Scientist: The target is a molecular chaperone from Vibrio.

Target sequence: MKKIVKAAGISLVILSSSFMAHSAEAVQKIGYVSTGYLMSKLPQREAIVKQLQQENRDDQAELQKLEAKINTKIEQAKRDRELLGEEGLQKLQIEIASLQKEGQLKANKFKKERQEREYNAQRDMGKLIQDAVSKIAEAEGYDIVVDSQALQYAKPDLNLTEKVLAELK

Starting minibinder: DDDDDDDDDSDRIRIFYQQALQMLESTPGDDSDEWFDLVQDMTPFRQAIDSDGDDDPDELLDRAAELAKSAFRLIISSAA

Modelled complex:
Amino acid sequence: MKKIVKAAGISLVILSSSFMAHSAEAVQKIGYVSTGYLMSKLPQREAIVKQLQQENRDDQAELQKLEAKINTKIEQAKRDRELLGEEGLQKLQIEIASLQKEGQLKANKFKKERQEREYNAQRDMGKLIQDAVSKIAEAEGYDIVVDSQALQYAKPDLNLTEKVLAELK
Amino acid sequence: DDDDDDDDDSDRIRIFYQQALQMLESTPGDDSDEWFDLVQDMTPFRQAIDSDGDDDPDELLDRAAELAKSAFRLIISSAA
């Protein structure tokens, strides 16, 4: 009987201590980053921007070749209008219209392709930033990291931007 | 009969105007100052074609041709 009573008393003390300890551990560690700044300073950004610029230059060169061909035919129509006659001018205008339609379709295609490439590049850079943020947050015990755009105020020592940028290098 | 009829010249010139207008209307999402300026330049030309045809057909053809070139230039710019 005495052994059972002592065991029951010890169990009550242990339960009380555990209950008090669990109540004391409700603190979240929240950091922040400037995603816009990280995007602008990402080391991979220069290579990505160079590739996008090269593709745009290639697209523009193709459209400029069409422009030159179209303009040459337009000048022929202006210069030779009476020599060509009505039938000749109509035939030349059909050729011009065909080239202009080709140019419109290509320009629209290039614009859509550039938008897709830009979206994919931003997504890929965003993934690099997210991976670096996750790595730094785990290493330093942060529970949540928010973008600085969501904040009216935060202590400067919770700003992880430079640590994340160093990880991306 | 009046074979000097401007209707024949108007038909040839109208094709260049229609080509320029179609290219401008087909330029997606372009509302630049250059786009609005070019559309404004086309209004007097359209009025000249719809009138009694007193204008010089060679001058109208030159204007229509330049509008067509400028419209295609906007297509190129929109893709940049």

All structures and binding changes here are computed predictions, not measurements.

Are the binder substitutions Asp62→Asn, Ala68→Gly and Phe72→Glu an upgrade?

Colleague: No, a large predicted downgrade, with no reliable pose. In the parent's third helix, Phe72 rests against the target's Leu66, Glu67, Ile70, Gln100 and Gly103. Glutamate probably suits that partly oily patch poorly, though glycine may also loosen the helix, and Asn62 removes a charge beside the target's Lys78.

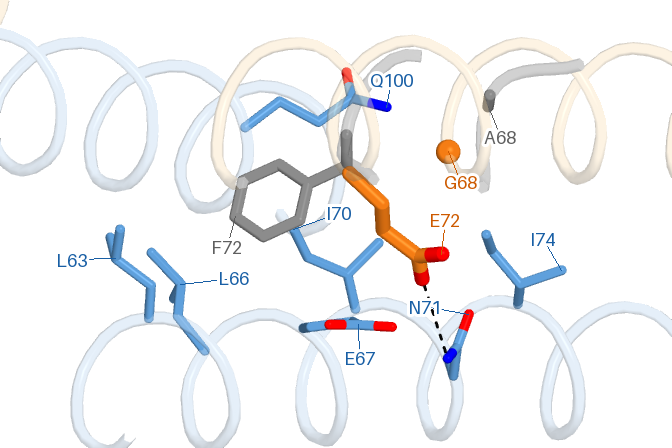
Phe72→Glu and Ala68→Gly near the target's Leu66, Ile70 and Ile74, with old side chains gray, new ones orange and target residues blue. These views use one predicted model apiece and draw its polar contacts as dashes; the description keeps to bonds found in a majority of the models.

Scientist: What affinity change is expected from Ser26→Tyr, Pro28→Gln and Phe72→Arg?

Colleague: A large decrease, again without a credible pose. Ser26 and Pro28 only graze the target, so suspicion falls on trading Phe72's well-packed ring for a charge.

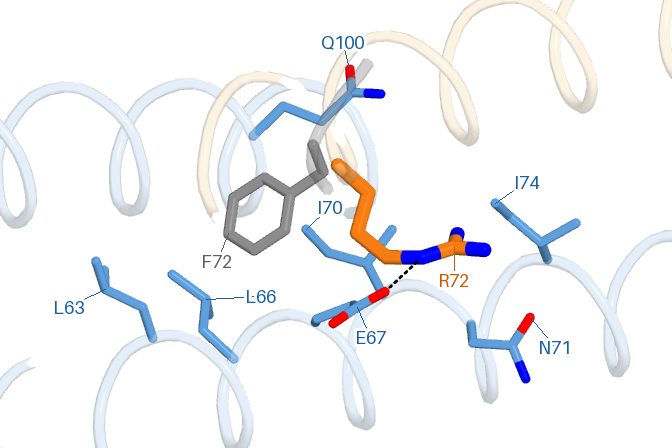
Phe72→Arg near the target's Leu66, Glu67 and Ile70.

Scientist: Do Ala65→Lys, Lys69→Tyr and Ile75→Leu improve recognition?

Colleague: No, predicted recognition worsens sharply, and the placement becomes uncertain. Tyrosine cannot keep Lys69's salt bridge to the target's Glu75, and Lys65 would put a positive charge against the target's Lys78. Reshaping Ile75, which touches the target's Gln104, could also contribute.

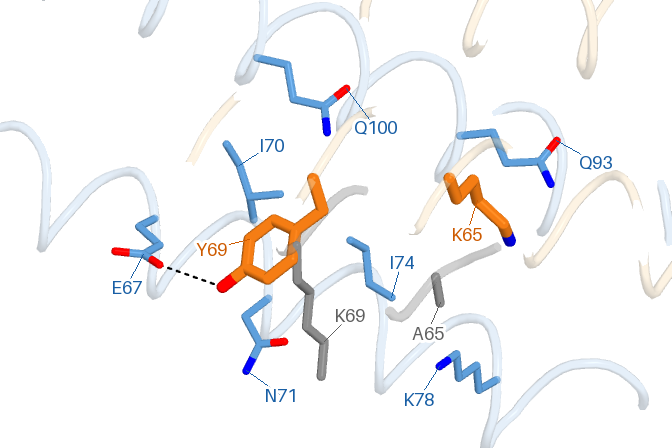
Lys69→Tyr and Ala65→Lys near the target's Asn71, Ile74 and Lys78.

Scientist: Would Ala68→Phe with Ala79→Val help or hurt?

Colleague: Hurt, in the prediction. Phe68 reaches the target's Ile70, Ile74, Ile96 and Gln100, where alanine made little contact, and Val79 adds the target's Leu63 and Phe110. The binder's Met23 loses the target's Gln104, but the contacts don't clearly explain the decline.

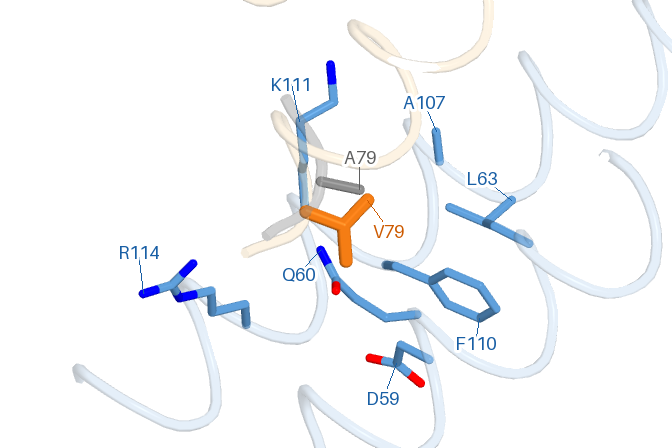
Ala79→Val near the target's Leu63, Ala107 and Phe110.

Scientist: Say whether Met23→Thr with Asp54→Asn hurts or helps.

Colleague: It hurts predicted binding. Met23, in the first helix, lies against the target's Gln100 and Gln104, which the shorter threonine hardly reaches here. Loop position 54 has no lasting contact either way. Lost packing may matter, but neither substitution is isolated.

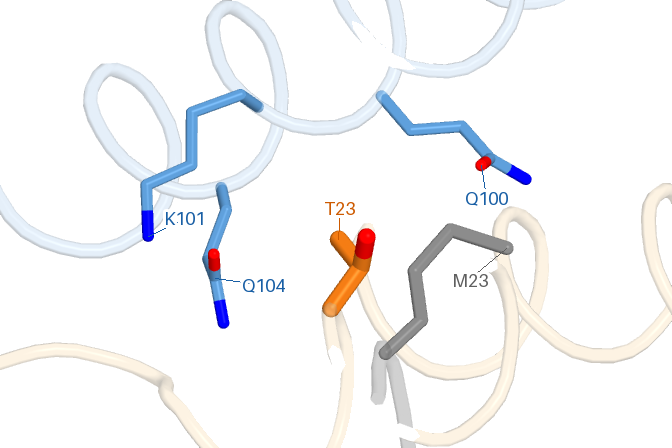
Met23→Thr near the target's Gln100 and Gln104.

Scientist: In which direction do Arg12→Leu and Asp56→Gly push binding?

Colleague: Upward, as modelled, so this becomes the parent. Arg12 had a salt bridge to the target's Glu86 and a backbone hydrogen bond to its Gln93. Leu12 instead nestles against the target's Ala77, Arg81 and Leu89, while the binder's Phe16 moves onto the target's Ile74. Leucine plausibly fits this nonpolar spot and avoids repelling Arg81, although Gly56, in a loop off the interface, may share the credit.

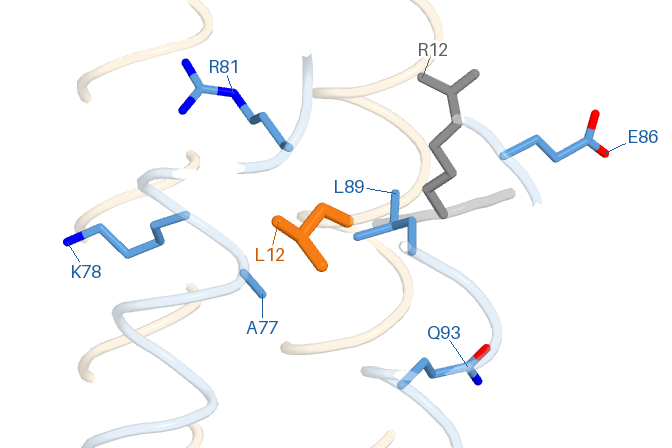
Arg12→Leu near the target's Ala77, Arg81, Glu86 and Leu89.

Scientist: Are Asp5→Asn, Leu61→Gln and Asp62→Thr an upgrade?

Colleague: No, a steep predicted downgrade, and the binder shifts. Leu61's packing against the target's Lys78 and Arg81 disappears, as do the salt bridges from Asp62 to Lys78 and Asp9 to Arg81. Position 5 makes no stable contact. That basic patch seems to favor acids alongside a nonpolar group covering its long side chains.

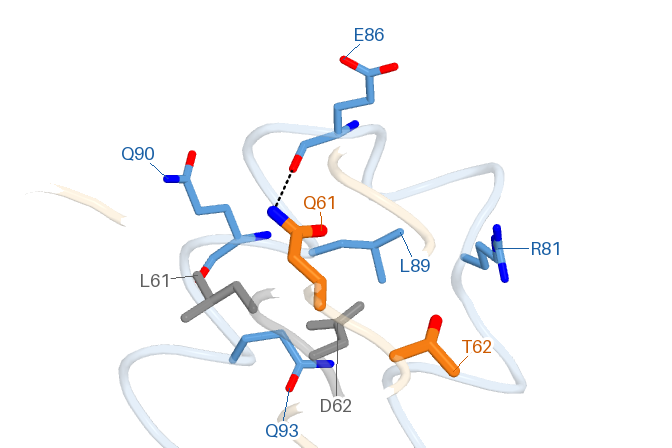
Leu61→Gln and Asp62→Thr near the target's Arg81, Leu89 and Gln93, with the old binder laid onto the new pose.

Scientist: What affinity change is expected from Gln19→Leu with Ala79→Val?

Colleague: None to speak of, so the parent stays. Position 19 trades the target's Gln100 for its Gln93, Ile96 and Ala97. Val79 adds the target's Leu63 and Lys111 while keeping the backbone hydrogen bond to its Arg114. The extra hydrophobic contact brings no apparent gain.

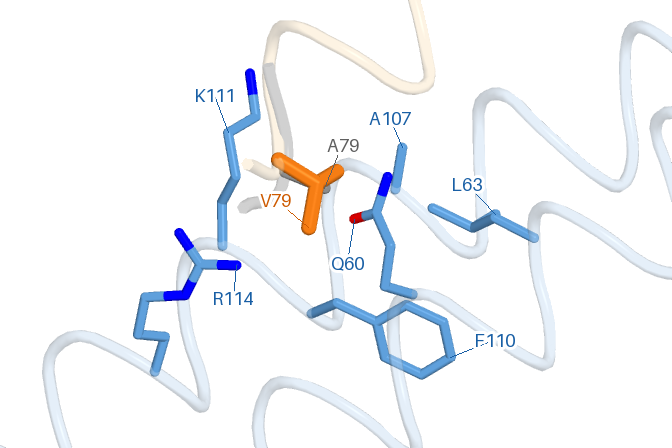
Ala79→Val near the target's Leu63, Ala107 and Lys111.

Scientist: Do Asp9→Glu and Ala65→Gln improve recognition?

Colleague: No, computed recognition is far worse. Glu9 keeps the salt bridge to the target's Arg81, and Gln65 leaves the target's Lys78 to touch Ile74 and hydrogen-bond to Glu75. However, the binder's Asp58 and Leu61 both lose Arg81. Either longer side chain might be disturbing a close fit.

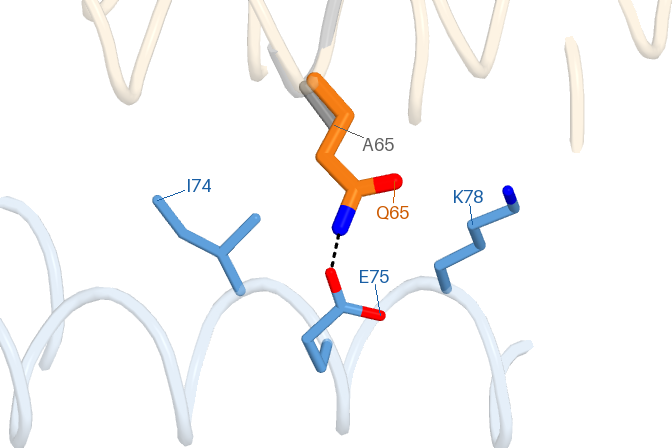
Ala65→Gln near the target's Ile74, Glu75 and Lys78.

Scientist: Would Phe72→Gln with Ala79→Glu help or hurt?

Colleague: Hurt greatly, by prediction, leaving no dependable pose. Even a neutral polar residue seems a poor substitute for Phe72's ring, though Glu79 also brings a charge where alanine sat against the target's Ala107.

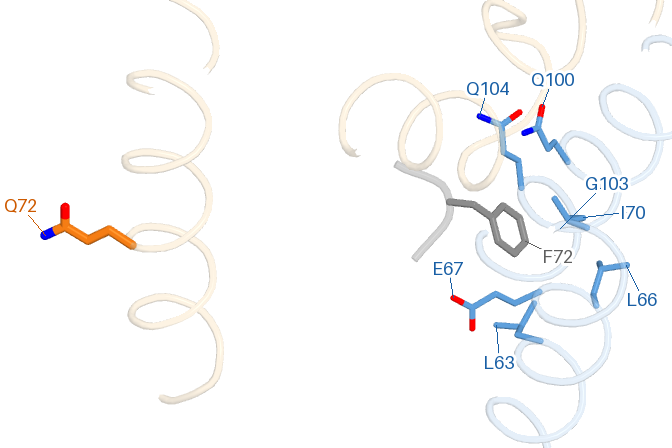
Phe72→Gln near the target's Leu66, Ile70 and Gly103, with the variant laid onto the parent's pose.

Scientist: Say whether Asp11→Leu with Gln19→Phe hurts or helps.

Colleague: Neither, in the model. Leu11 meets the target's Glu86 and Leu89, where aspartate had no regular partner. Phe19 adds the target's Ile70 and Ile96, but the binder's Phe72 loses the target's Gln100, perhaps offsetting the gains.

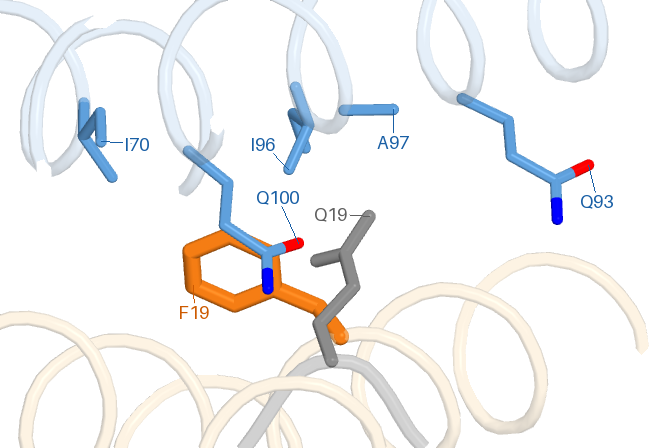
Gln19→Phe near the target's Ile70, Ile96 and Gln100.

Scientist: In which direction do Phe16→Val, Asp58→Asn and Ile76→Ala push binding?

Colleague: Far downward in the prediction, with no convincing pose. Phe16 touched the target's Ile74, Asp58 paired with its Arg81, and Ile76 lay against its Leu63 and Glu67. Shrinking hydrophobic side chains and neutralizing that acid could each cost something.

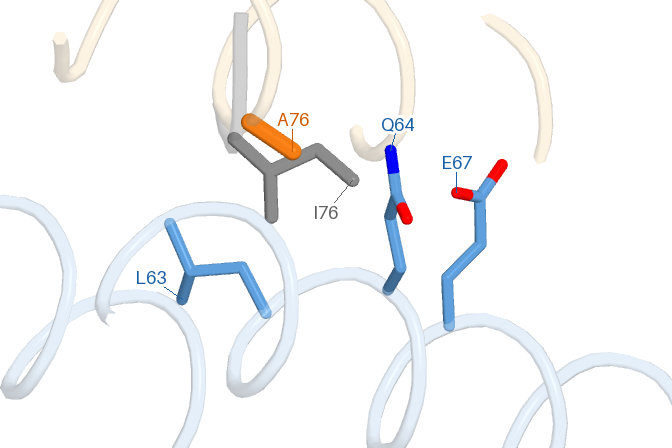
Ile76→Ala near the target's Leu63, Gln64 and Glu67.

Scientist: Are Met23→Thr, Pro44→Asp and Ala80→Ser an upgrade?

Colleague: Yes, a predicted upgrade, and the new parent. Thr23 replaces methionine's packing with a hydrogen bond to the target's Gln100. Terminal Ser80 loses alanine's backbone bond to the target's Arg114, and Asp44, in the second helix, is off the interface. Meanwhile, the binder's Phe16 gains the target's Ile96, and Ile75 gains the target's Gln100 and Gly103. Thr23 appeared in a weaker design earlier, so either its effect depends on context or its companions make the difference.

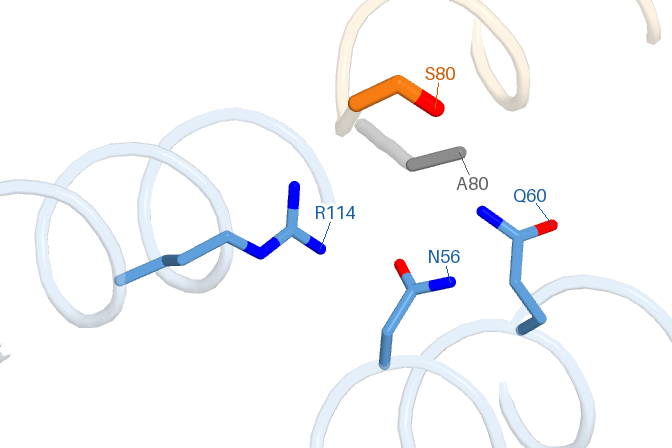
Ala80→Ser near the target's Gln60 and Arg114.

Scientist: What affinity change is expected from Asp8→Ala with Gln19→Tyr?

Colleague: Essentially none. Position 8 only brushes the target either way. Tyr19 keeps the target's Ile96 and trades Ala97 for Ile70 and Gln100. As with Phe19, the binder's Phe72 loses that glutamine, suggesting the rings compete for it.

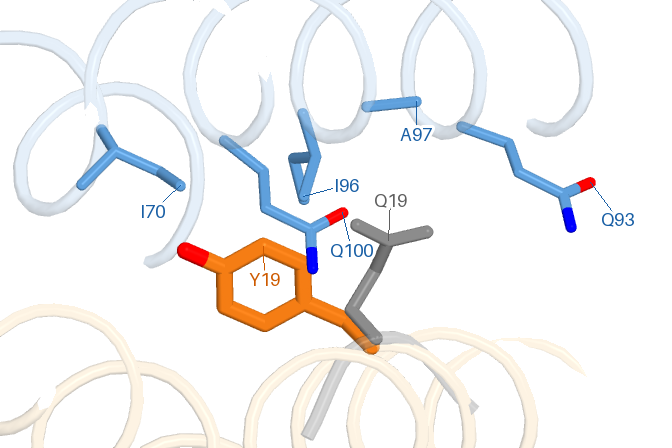
Gln19→Tyr near the target's Ile70, Ile96 and Gln100.

Scientist: Do Gln19→Glu and Ala79→Val improve recognition?

Colleague: No, modelled recognition is about the same. Glu19 touches the target's Ile96 and Ala97 just as glutamine did, and Val79 again adds the target's Leu63. Valine's repeated appearance in level designs hints that Phe68 drove the earlier decline.

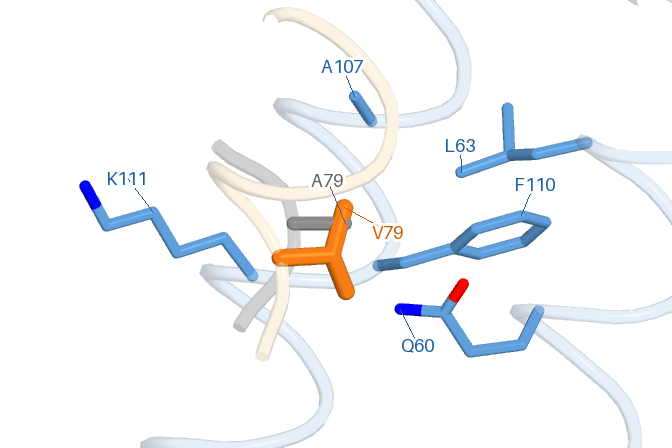
Ala79→Val near the target's Leu63 and Ala107.

Scientist: Would Asp11→Met with Phe16→Met help or hurt?

Colleague: Neither, really, as computed. Met11 extends beyond the target's Leu89 to Glu86 and Gln90. Met16 keeps the target's Ile74 but loses Lys78 and Ile96. The changes may cancel, or a flexible hydrophobic residue may suffice at 16.

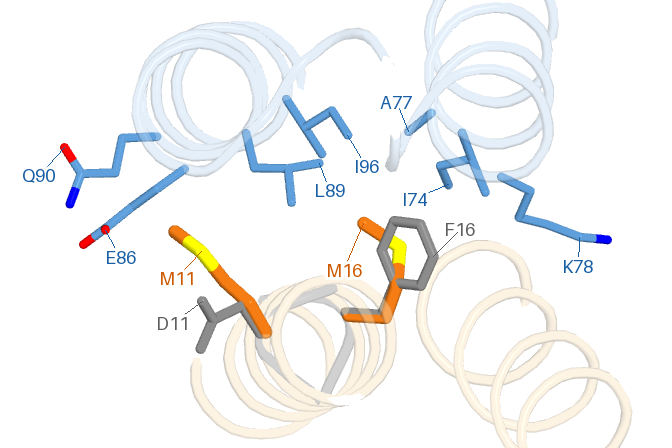
Phe16→Met and Asp11→Met near the target's Ile74, Leu89 and Ile96.

Scientist: Which design is best overall?

Colleague: The one carrying Arg12→Leu, Met23→Thr, Pro44→Asp, Asp56→Gly and Ala80→Ser. Its predicted binding is far better than the starting design's, with a confidently modelled interface.

Final sequence: DDDDDDDDDSDLIRIFYQQALQTLESTPGDDSDEWFDLVQDMTDFRQAIDSDGDDGPDELLDRAAELAKSAFRLIISSAS

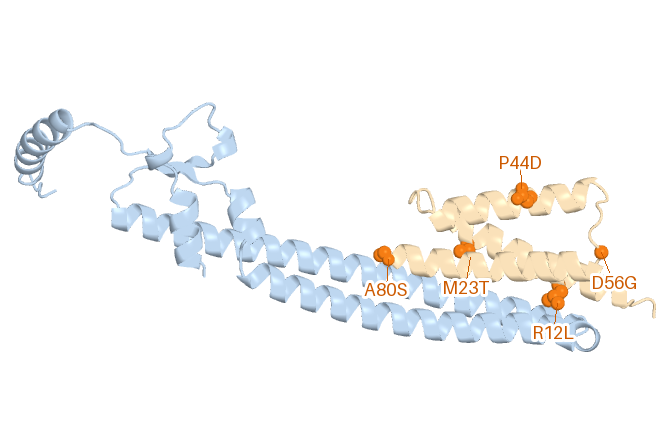
The final complex, with the target pale blue, the binder pale orange and side chains that differ from the start as orange spheres.

Scientist: What does this target want from a binder?

Colleague: The predictions favor hydrophobic side chains on the binder's first and third helices: Phe72 against the target's Leu66 and Ile70, Ile76 against its Leu63, Leu12 against its Ala77 and Leu89, and phenylalanine or methionine at 16 against its Ile74. They also favor complementary charges, with Asp9, Asp58 and Asp62 facing the target's Arg81 and Lys78, Leu61 packed alongside, and Lys69 facing the target's Glu75.

Position 19 accepts varied side chains and 79 takes alanine or valine, but extra contacts there bring no predicted gain. The results argue against polar or charged residues at 72, bulk at 65 and possibly 68, and stripping acids from beside the basic patch. Because the substitutions come in groups, these individual preferences remain inferences.